Client: The target is a bacterial [histone H3]-lysine(4) N-trimethyltransferase, or possibly one domain of it.

Target sequence: MVVYEVSLAPIYRPKIRRQRSTLHGWGVFALEDINKNKRIVTYDGEKITAKESADREDRYLRRGEIWCFRLNRRWVIDANVGGNVARFINHSCAPNCYSNIIDGTIWIIAGRSVKTSEELTYNYFTDGDKEIPCRCRPGCTNKL

Starting minibinder: QNMITITLSKEEDKKLKYLMKVAKELGLPFKRPEDFIRKALYVNDVEDEALKKGSVSSKELFELLESLIEQRKKELQ

The predicted pose of the binder on its target:
Amino acid sequence: MVVYEVSLAPIYRPKIRRQRSTLHGWGVFALEDINKNKRIVTYDGEKITAKESADREDRYLRRGEIWCFRLNRRWVIDANVGGNVARFINHSCAPNCYSNIIDGTIWIIAGRSVKTSEELTYNYFTDGDKEIPCRCRPGCTNKL
Amino acid sequence: QNMITITLSKEEDKKLKYLMKVAKELGLPFKRPEDFIRKALYVNDVEDEALKKGSVSSKELFELLESLIEQRKKELQ
Repeated sequence: MVVYEVSLAPIYRPKIRRQRSTLHGWGVFALEDINKNKRIVTYDGEKITAKESADREDRYLRRGEIWCFRLNRRWVIDANVGGNVARFINHSCAPNCYSNIIDGTIWIIAGRSVKTSEELTYNYFTDGDKEIPCRCRPGCTNKL
Repeated sequence: QNMITITLSKEEDKKLKYLMKVAKELGLPFKRPEDFIRKALYVNDVEDEALKKGSVSSKELFELLESLIEQRKKELQ
């Protein structure tokens, strides 16, 4: 029998950075290669009720902003309050990341291998009733 | 606190050392078996699960290690 004791350092997160997007506003970019299915960053913010989020979302929408991420029927995360860099990750209809809710935590996860200097994107899964044009690629006609 | 224990048979340990040699030939040298194991867990995002269980089965471990090597081979093509 051969026994290995393996120290797992505090959970490593890939280095990412907010930068000016060449297409629109801010975006978040990989500072190193990121392997498929690596958890990258949590979507942080104030946990509020769905009722309270509706009022805030109306205000944000007047400015063309989306900050709220729904956890379930009762709870929403509002990244405009206590949020982190994840709030700047842009939507794409053909994204390189996906989101998943694990034990009440929203994770942004690489959906394929992501190279250094690539912009991180995920599908917001909105119904388009916000009337915000999608700008994930030239010529996209979808609405958020 | 952030430790897991992996127990291998002598045959499995020989396979681990062989895979380390393969990884080195592909430009991924590891100083110790623990570093190779850690990298395989990291790349496949299974550290939390492994810490919760305190270990990883030898079957699952070799699947992760071989996946790391196969991905490296594709990167070099």

Consultant: All structures here are computed, and each effect comes from comparing predicted interfaces rather than from measurement.

Client: What does E49L do in the binder's third helix?

Consultant: Predicted binding is essentially unchanged. Neither glutamate nor leucine holds a steady contact with the target, so removing the charge seems to matter little. The starting design stays.

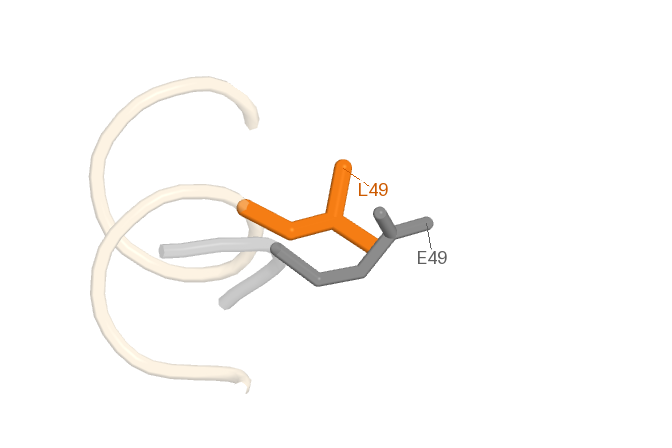
E49L, with no target residue near enough to draw; close-ups show old side chains in gray, new ones in orange and target residues in blue. Throughout, dashed lines are the polar contacts of just the one model drawn; some don't hold up in repeat predictions, and the text doesn't count them.

Client: And L51I, in the same helix?

Consultant: It scores level with the starting design and is not kept. Isoleucine rests against target L8 as leucine does, so an equally large hydrophobic side chain apparently serves here.

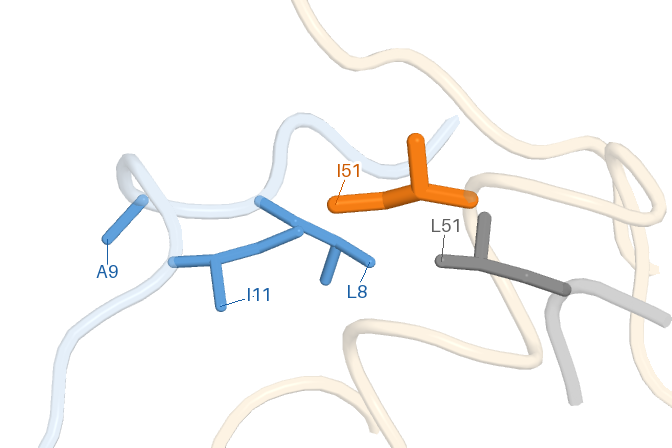
L51I beside target L8, A9 and I11.

Client: What about I4A, in the binder's strand?

Consultant: No real change in affinity is expected, and I4 stays. Alanine gives up the packing against target V6 and L8 but keeps the backbone hydrogen bonds to V6. Binder I6 now touches V6, which may compensate.

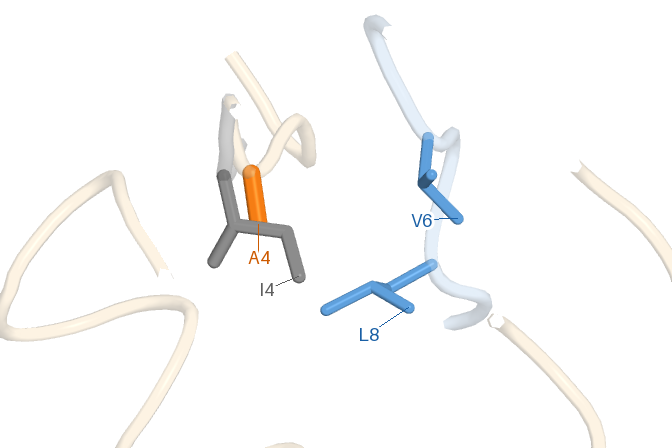
I4A with target V6 and L8.

Client: How does E47V fare, in the third helix?

Consultant: This mutant scores about the same as the starting design, which remains the best design so far. A salt bridge to target K38 gives way to hydrophobic contact with target L8 and I11, plausibly an even trade.

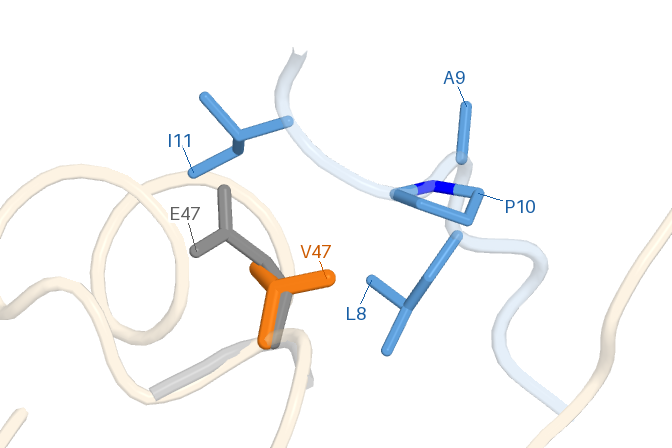
E47V near target L8, P10 and I11, with the old binder laid onto the new pose.

Client: What happens with E34D, in the second helix?

Consultant: It is expected to be a much stronger binder, and becomes the best design so far. Glutamate lies against target Y4 and V6; the shorter aspartate touches only V6, which binder R38 now also reaches. The helix may settle differently, but these small changes do not explain so large a gain.

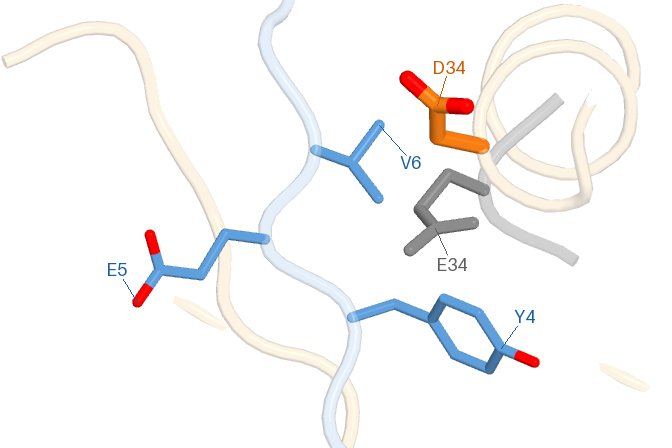
E34D beside target Y4, E5 and V6.

Client: And V43Y, at the far end of that helix?

Consultant: Predicted binding is much weaker than for the E34D design, so it is dropped. V43 makes a backbone hydrogen bond to target N35, whereas the tyrosine only grazes target N37. Binder Y42 and E47 also lose hydrogen bonds to the target backbone, suggesting that the region shifts in this mutant.

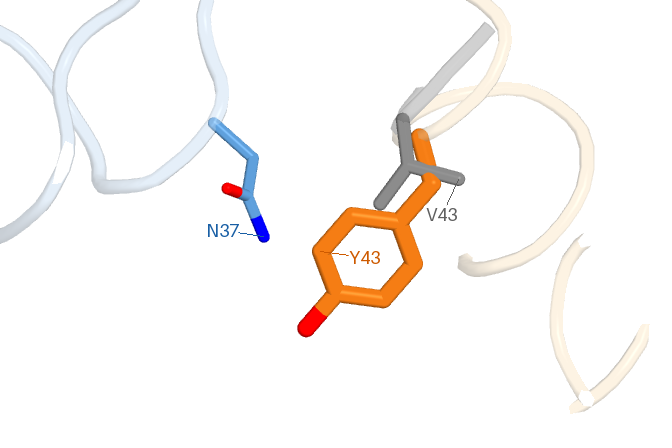
V43Y near target N37, with the old binder laid onto the new pose.

Client: What about L8V, P33T and N44P together?

Consultant: The combination scores far below the best design so far, and no reliable pose emerges. Binder L8 and P33 normally lie against target Y4, while N44 has no steady contact. Disturbed packing or a proline in the second helix could be responsible, but the effects cannot be separated.

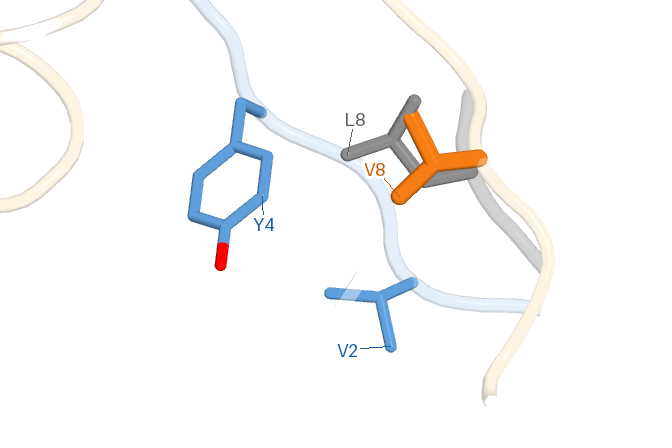
L8V with target V2 and Y4, the mutant laid onto the earlier pose.

Client: How does L51V compare?

Consultant: It is expected to reduce affinity sharply, so L51 stays. In the E34D design, leucine spans target L8 and P10, but valine reaches only L8. Hydrogen bonds from binder Y42 and V43 also disappear. Since isoleucine was tolerated earlier, the likely problem is valine's smaller size rather than its branching.

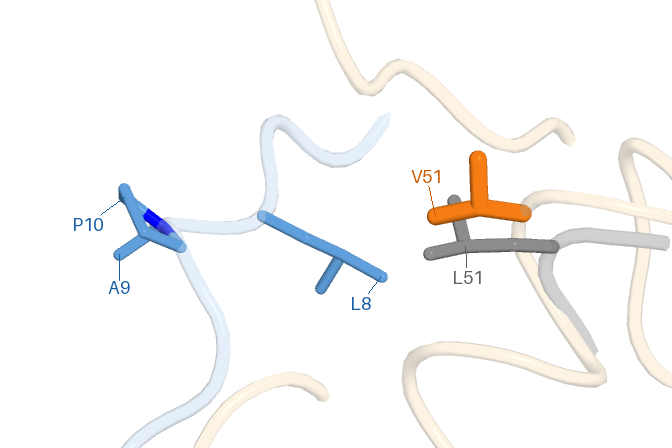
L51V beside target L8, A9 and P10.

Client: And Y42R, in the second helix?

Consultant: This is expected to be a far weaker binder and is set aside. Tyrosine packs against target Y12 and hydrogen-bonds to the backbone of target A9, while arginine finds no steady partner. A rigid ring with a polar tip seems to suit this loop better than a flexible, charged chain.

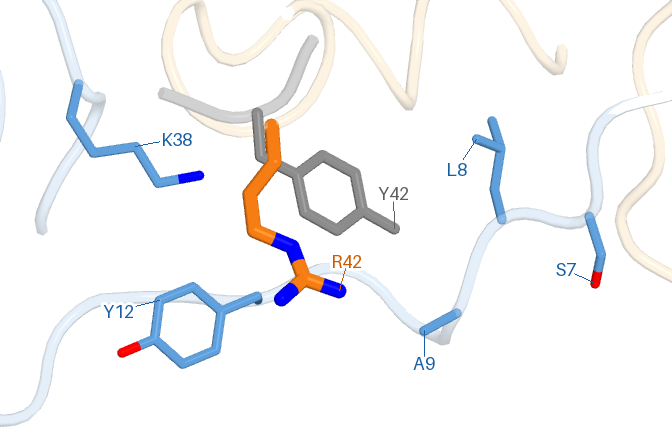
Y42R among target S7, L8, A9, Y12 and K38.

Client: What does D13M do in the first helix?

Consultant: Predicted binding is much weaker, and the complex cannot be modelled with confidence. Aspartate sits against target V2 and Y4 and hydrogen-bonds to Y4. Methionine is a poor hydrogen-bond acceptor, which probably accounts for the loss. D13 stays.

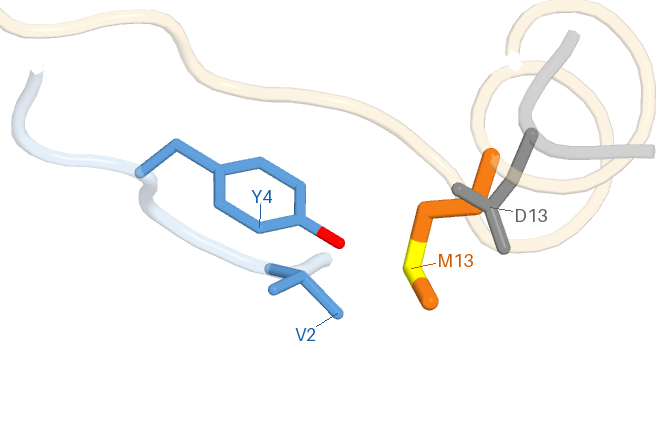
D13M with target V2 and Y4.

Client: What about T7E, L41M and D45N?

Consultant: Together they score far below the best design so far and are discarded. T7 lies against target M1, which glutamate only brushes, while methionine keeps the contact with target L8. N45 still hydrogen-bonds to the target backbone but, being neutral, loses the salt bridges to target K38 and R39. That is a plausible cost, though no substitution is tested alone.

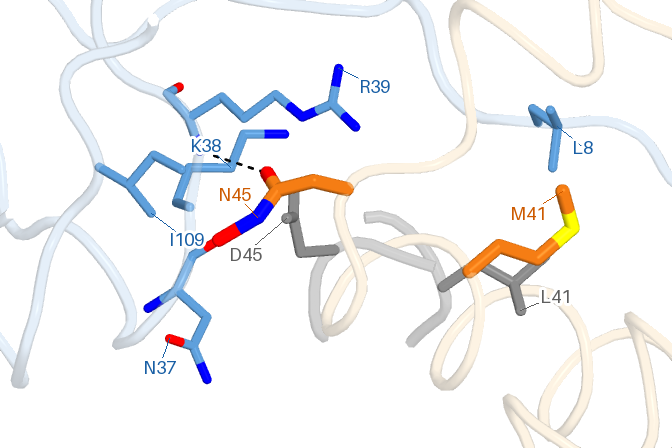
D45N and L41M with target L8, N37, K38 and R39.

Client: And L41H by itself?

Consultant: It is expected to reduce affinity greatly, so leucine stays. Histidine still touches target L8, but neighboring binder Y42 loses its hold on target A9 and Y12. A polar ring may fit this hydrophobic spot poorly and displace its neighbor.

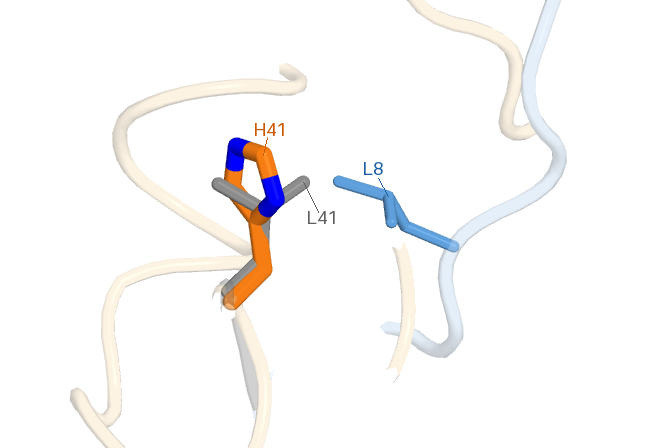
L41H beside target L8, with the old binder laid onto the new pose.

Client: How do N2S, D34E and V43Y fare together?

Consultant: Predicted binding is stronger, making this mutant the best design so far. S2 keeps the backbone pairing with target L8, and E34 regains target Y4 alongside V6. Y43 now packs against target N35 and preserves the backbone hydrogen bond to it. No substitution can take sole credit. V43Y alone scored far lower, and D34E reverses an earlier gain, so their effects apparently depend on context.

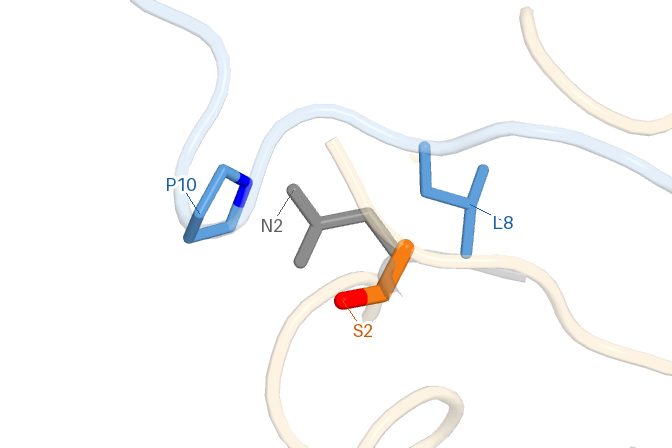
N2S with target L8 and P10.

Client: What about A50R, in the third helix?

Consultant: It scores far below that triple mutant, with no dependable pose, and is dropped. Alanine only just reaches target L8. A long, charged side chain may crowd this spot, although so slight a contact offers little evidence.

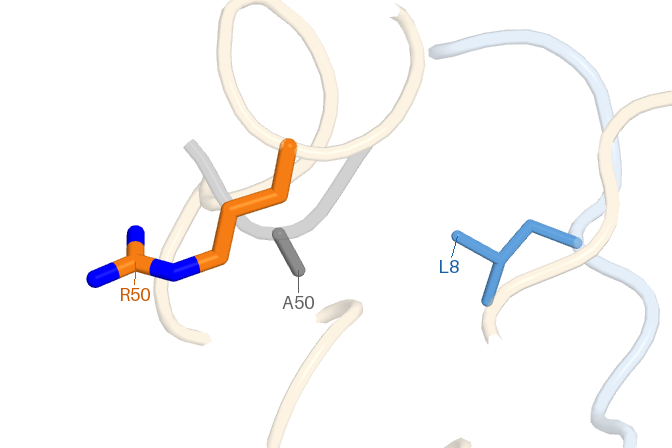
A50R near target L8.

Client: And L51F, next door?

Consultant: It is expected to be a weaker binder, so L51 remains. Phenylalanine loses leucine's contact with target L8, and binder D48 loses its backbone pairing with target P10. With isoleucine tolerated and valine unfavorable, the site seems to want a leucine-sized aliphatic group.

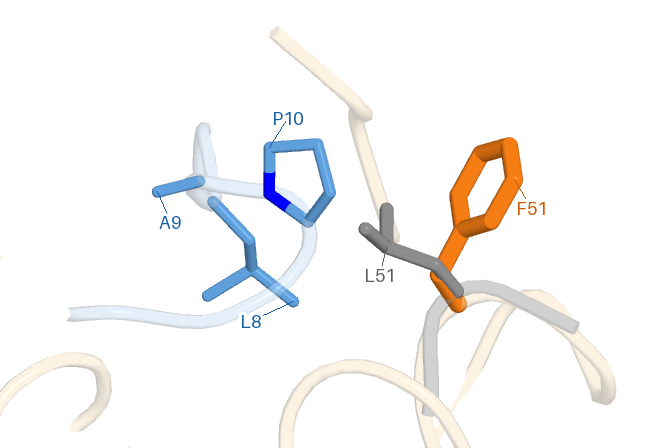
L51F beside target L8, A9 and P10.

Client: What does K39W do in the second helix?

Consultant: Predicted binding is far weaker, with no trustworthy pose, and lysine stays. K39 forms a salt bridge with target E32. Tryptophan removes the positive charge and adds bulk, and either could be the cause.

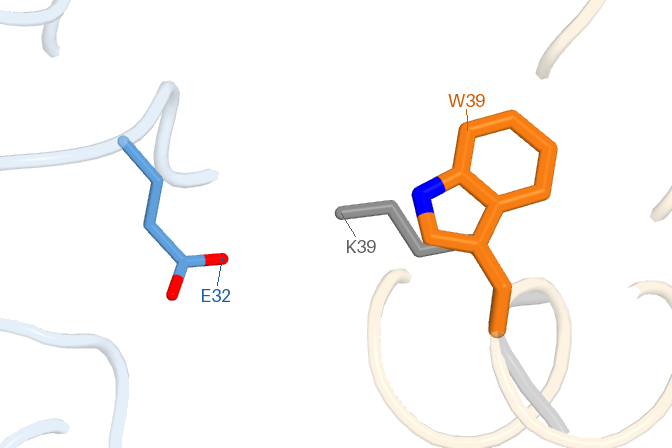
K39W near target E32, the mutant laid onto the earlier pose.

Client: What about S9Y, E34H and N44S?

Consultant: This set is expected to reduce affinity sharply and is not kept. Binder S9 and N44 only skim target M1 and N35, respectively, while E34 lies against target Y4 and V6. Histidine might disturb that packing, but the mutant's placement is uncertain and the cause unresolved.

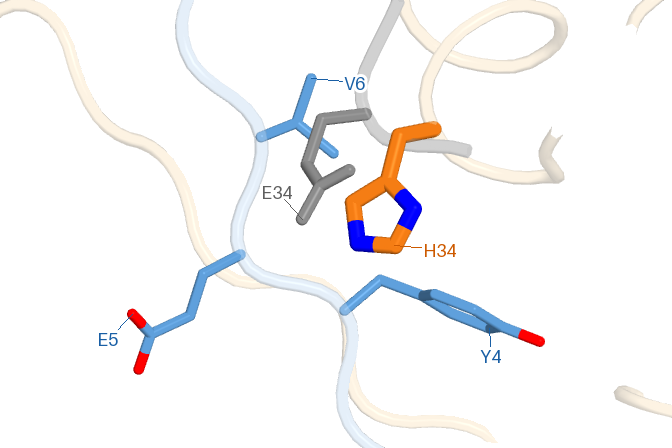
E34H with target Y4, E5 and V6.

Client: And E75H, in the fourth helix?

Consultant: It is expected to enhance affinity and becomes the best design so far. Glutamate sits close to target D33, another negative charge. Histidine instead hydrogen-bonds to target D33 and S113 and packs against D33 and K115. Binder R72 also gains a salt bridge to D33, and N44 a hydrogen bond to target N35. Relieving the repulsion probably lets this helix join the interface.

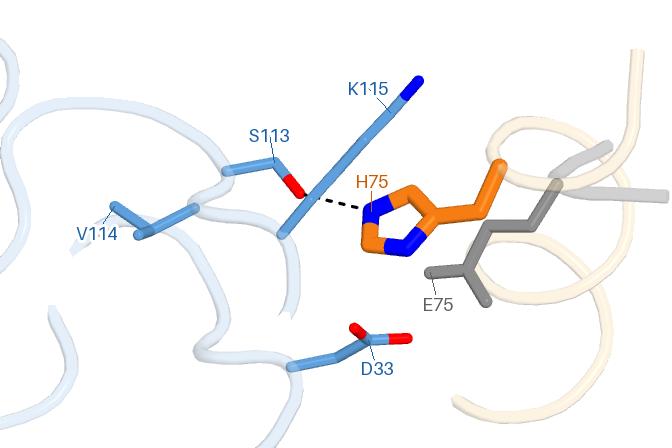
E75H among target D33, S113, V114 and K115.

Client: How do L8Y, Y43T and E47Q compare?

Consultant: They score far below the E75H design, without a credible pose, and are dropped. Binder L8 normally packs against target Y4, Y43 covers target D33, I34 and N35, and E47 forms a salt bridge with target K38. Crowding, lost packing and lost charge could each contribute.

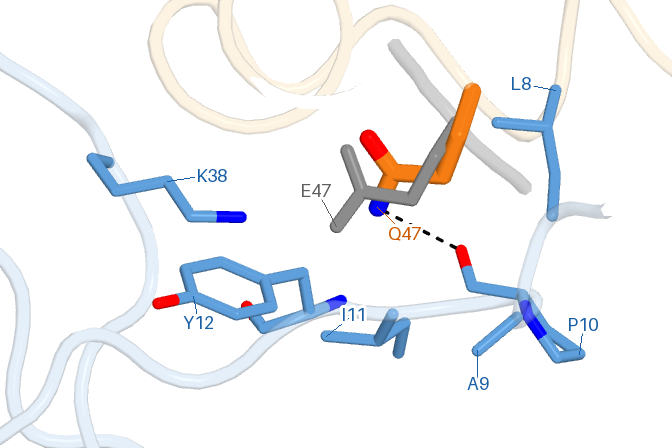
E47Q near target L8, I11, Y12 and K38.

Client: Which design comes out best overall?

Consultant: The one carrying N2S, V43Y and E75H, with position 34 back at glutamate. Its interface is confidently modelled, and its predicted binding is much stronger than the starting design's.

Final sequence: QSMITITLSKEEDKKLKYLMKVAKELGLPFKRPEDFIRKALYYNDVEDEALKKGSVSSKELFELLESLIEQRKKHLQ

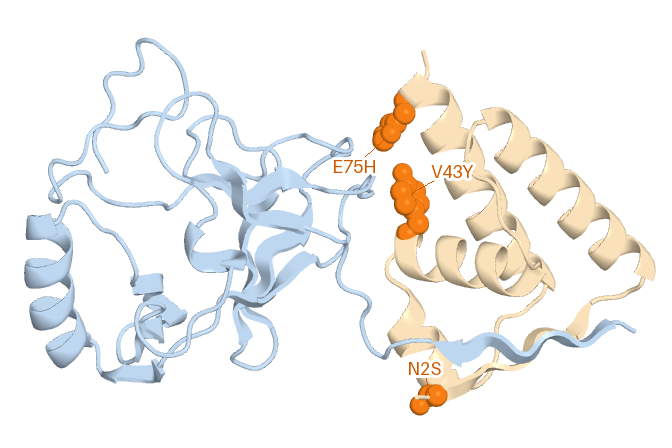
The final complex, target pale blue and binder pale orange, with side chains that differ from the start as orange spheres.

Client: So what does this target want from a binder?

Consultant: The predictions favor a strand whose backbone pairs with target V2, Y4, V6 and L8. Around target Y4, they keep nonpolar packing from binder L8, L16, P33 and I37, plus a hydrogen-bond acceptor at 13. Position 34 takes either acidic residue, depending on context. Target L8 favors leucine at binder 41 and a leucine-sized aliphatic side chain at 51, while the loop beyond suits tyrosine at 42.

Charges are best matched: binder K39 with target E32, and binder D45, E47 and D48 with target K38 and R39, although valine can stand in at 47. Near target D33, the predictions favor histidine over an acid at 75, and tyrosine at 43 only in the right context. Positions 4 and 49 look tolerant. The predictions argue against methionine at 13, tryptophan at 39, histidine at 41, arginine at 42 or 50, and shrinking or enlarging the side chain at 51.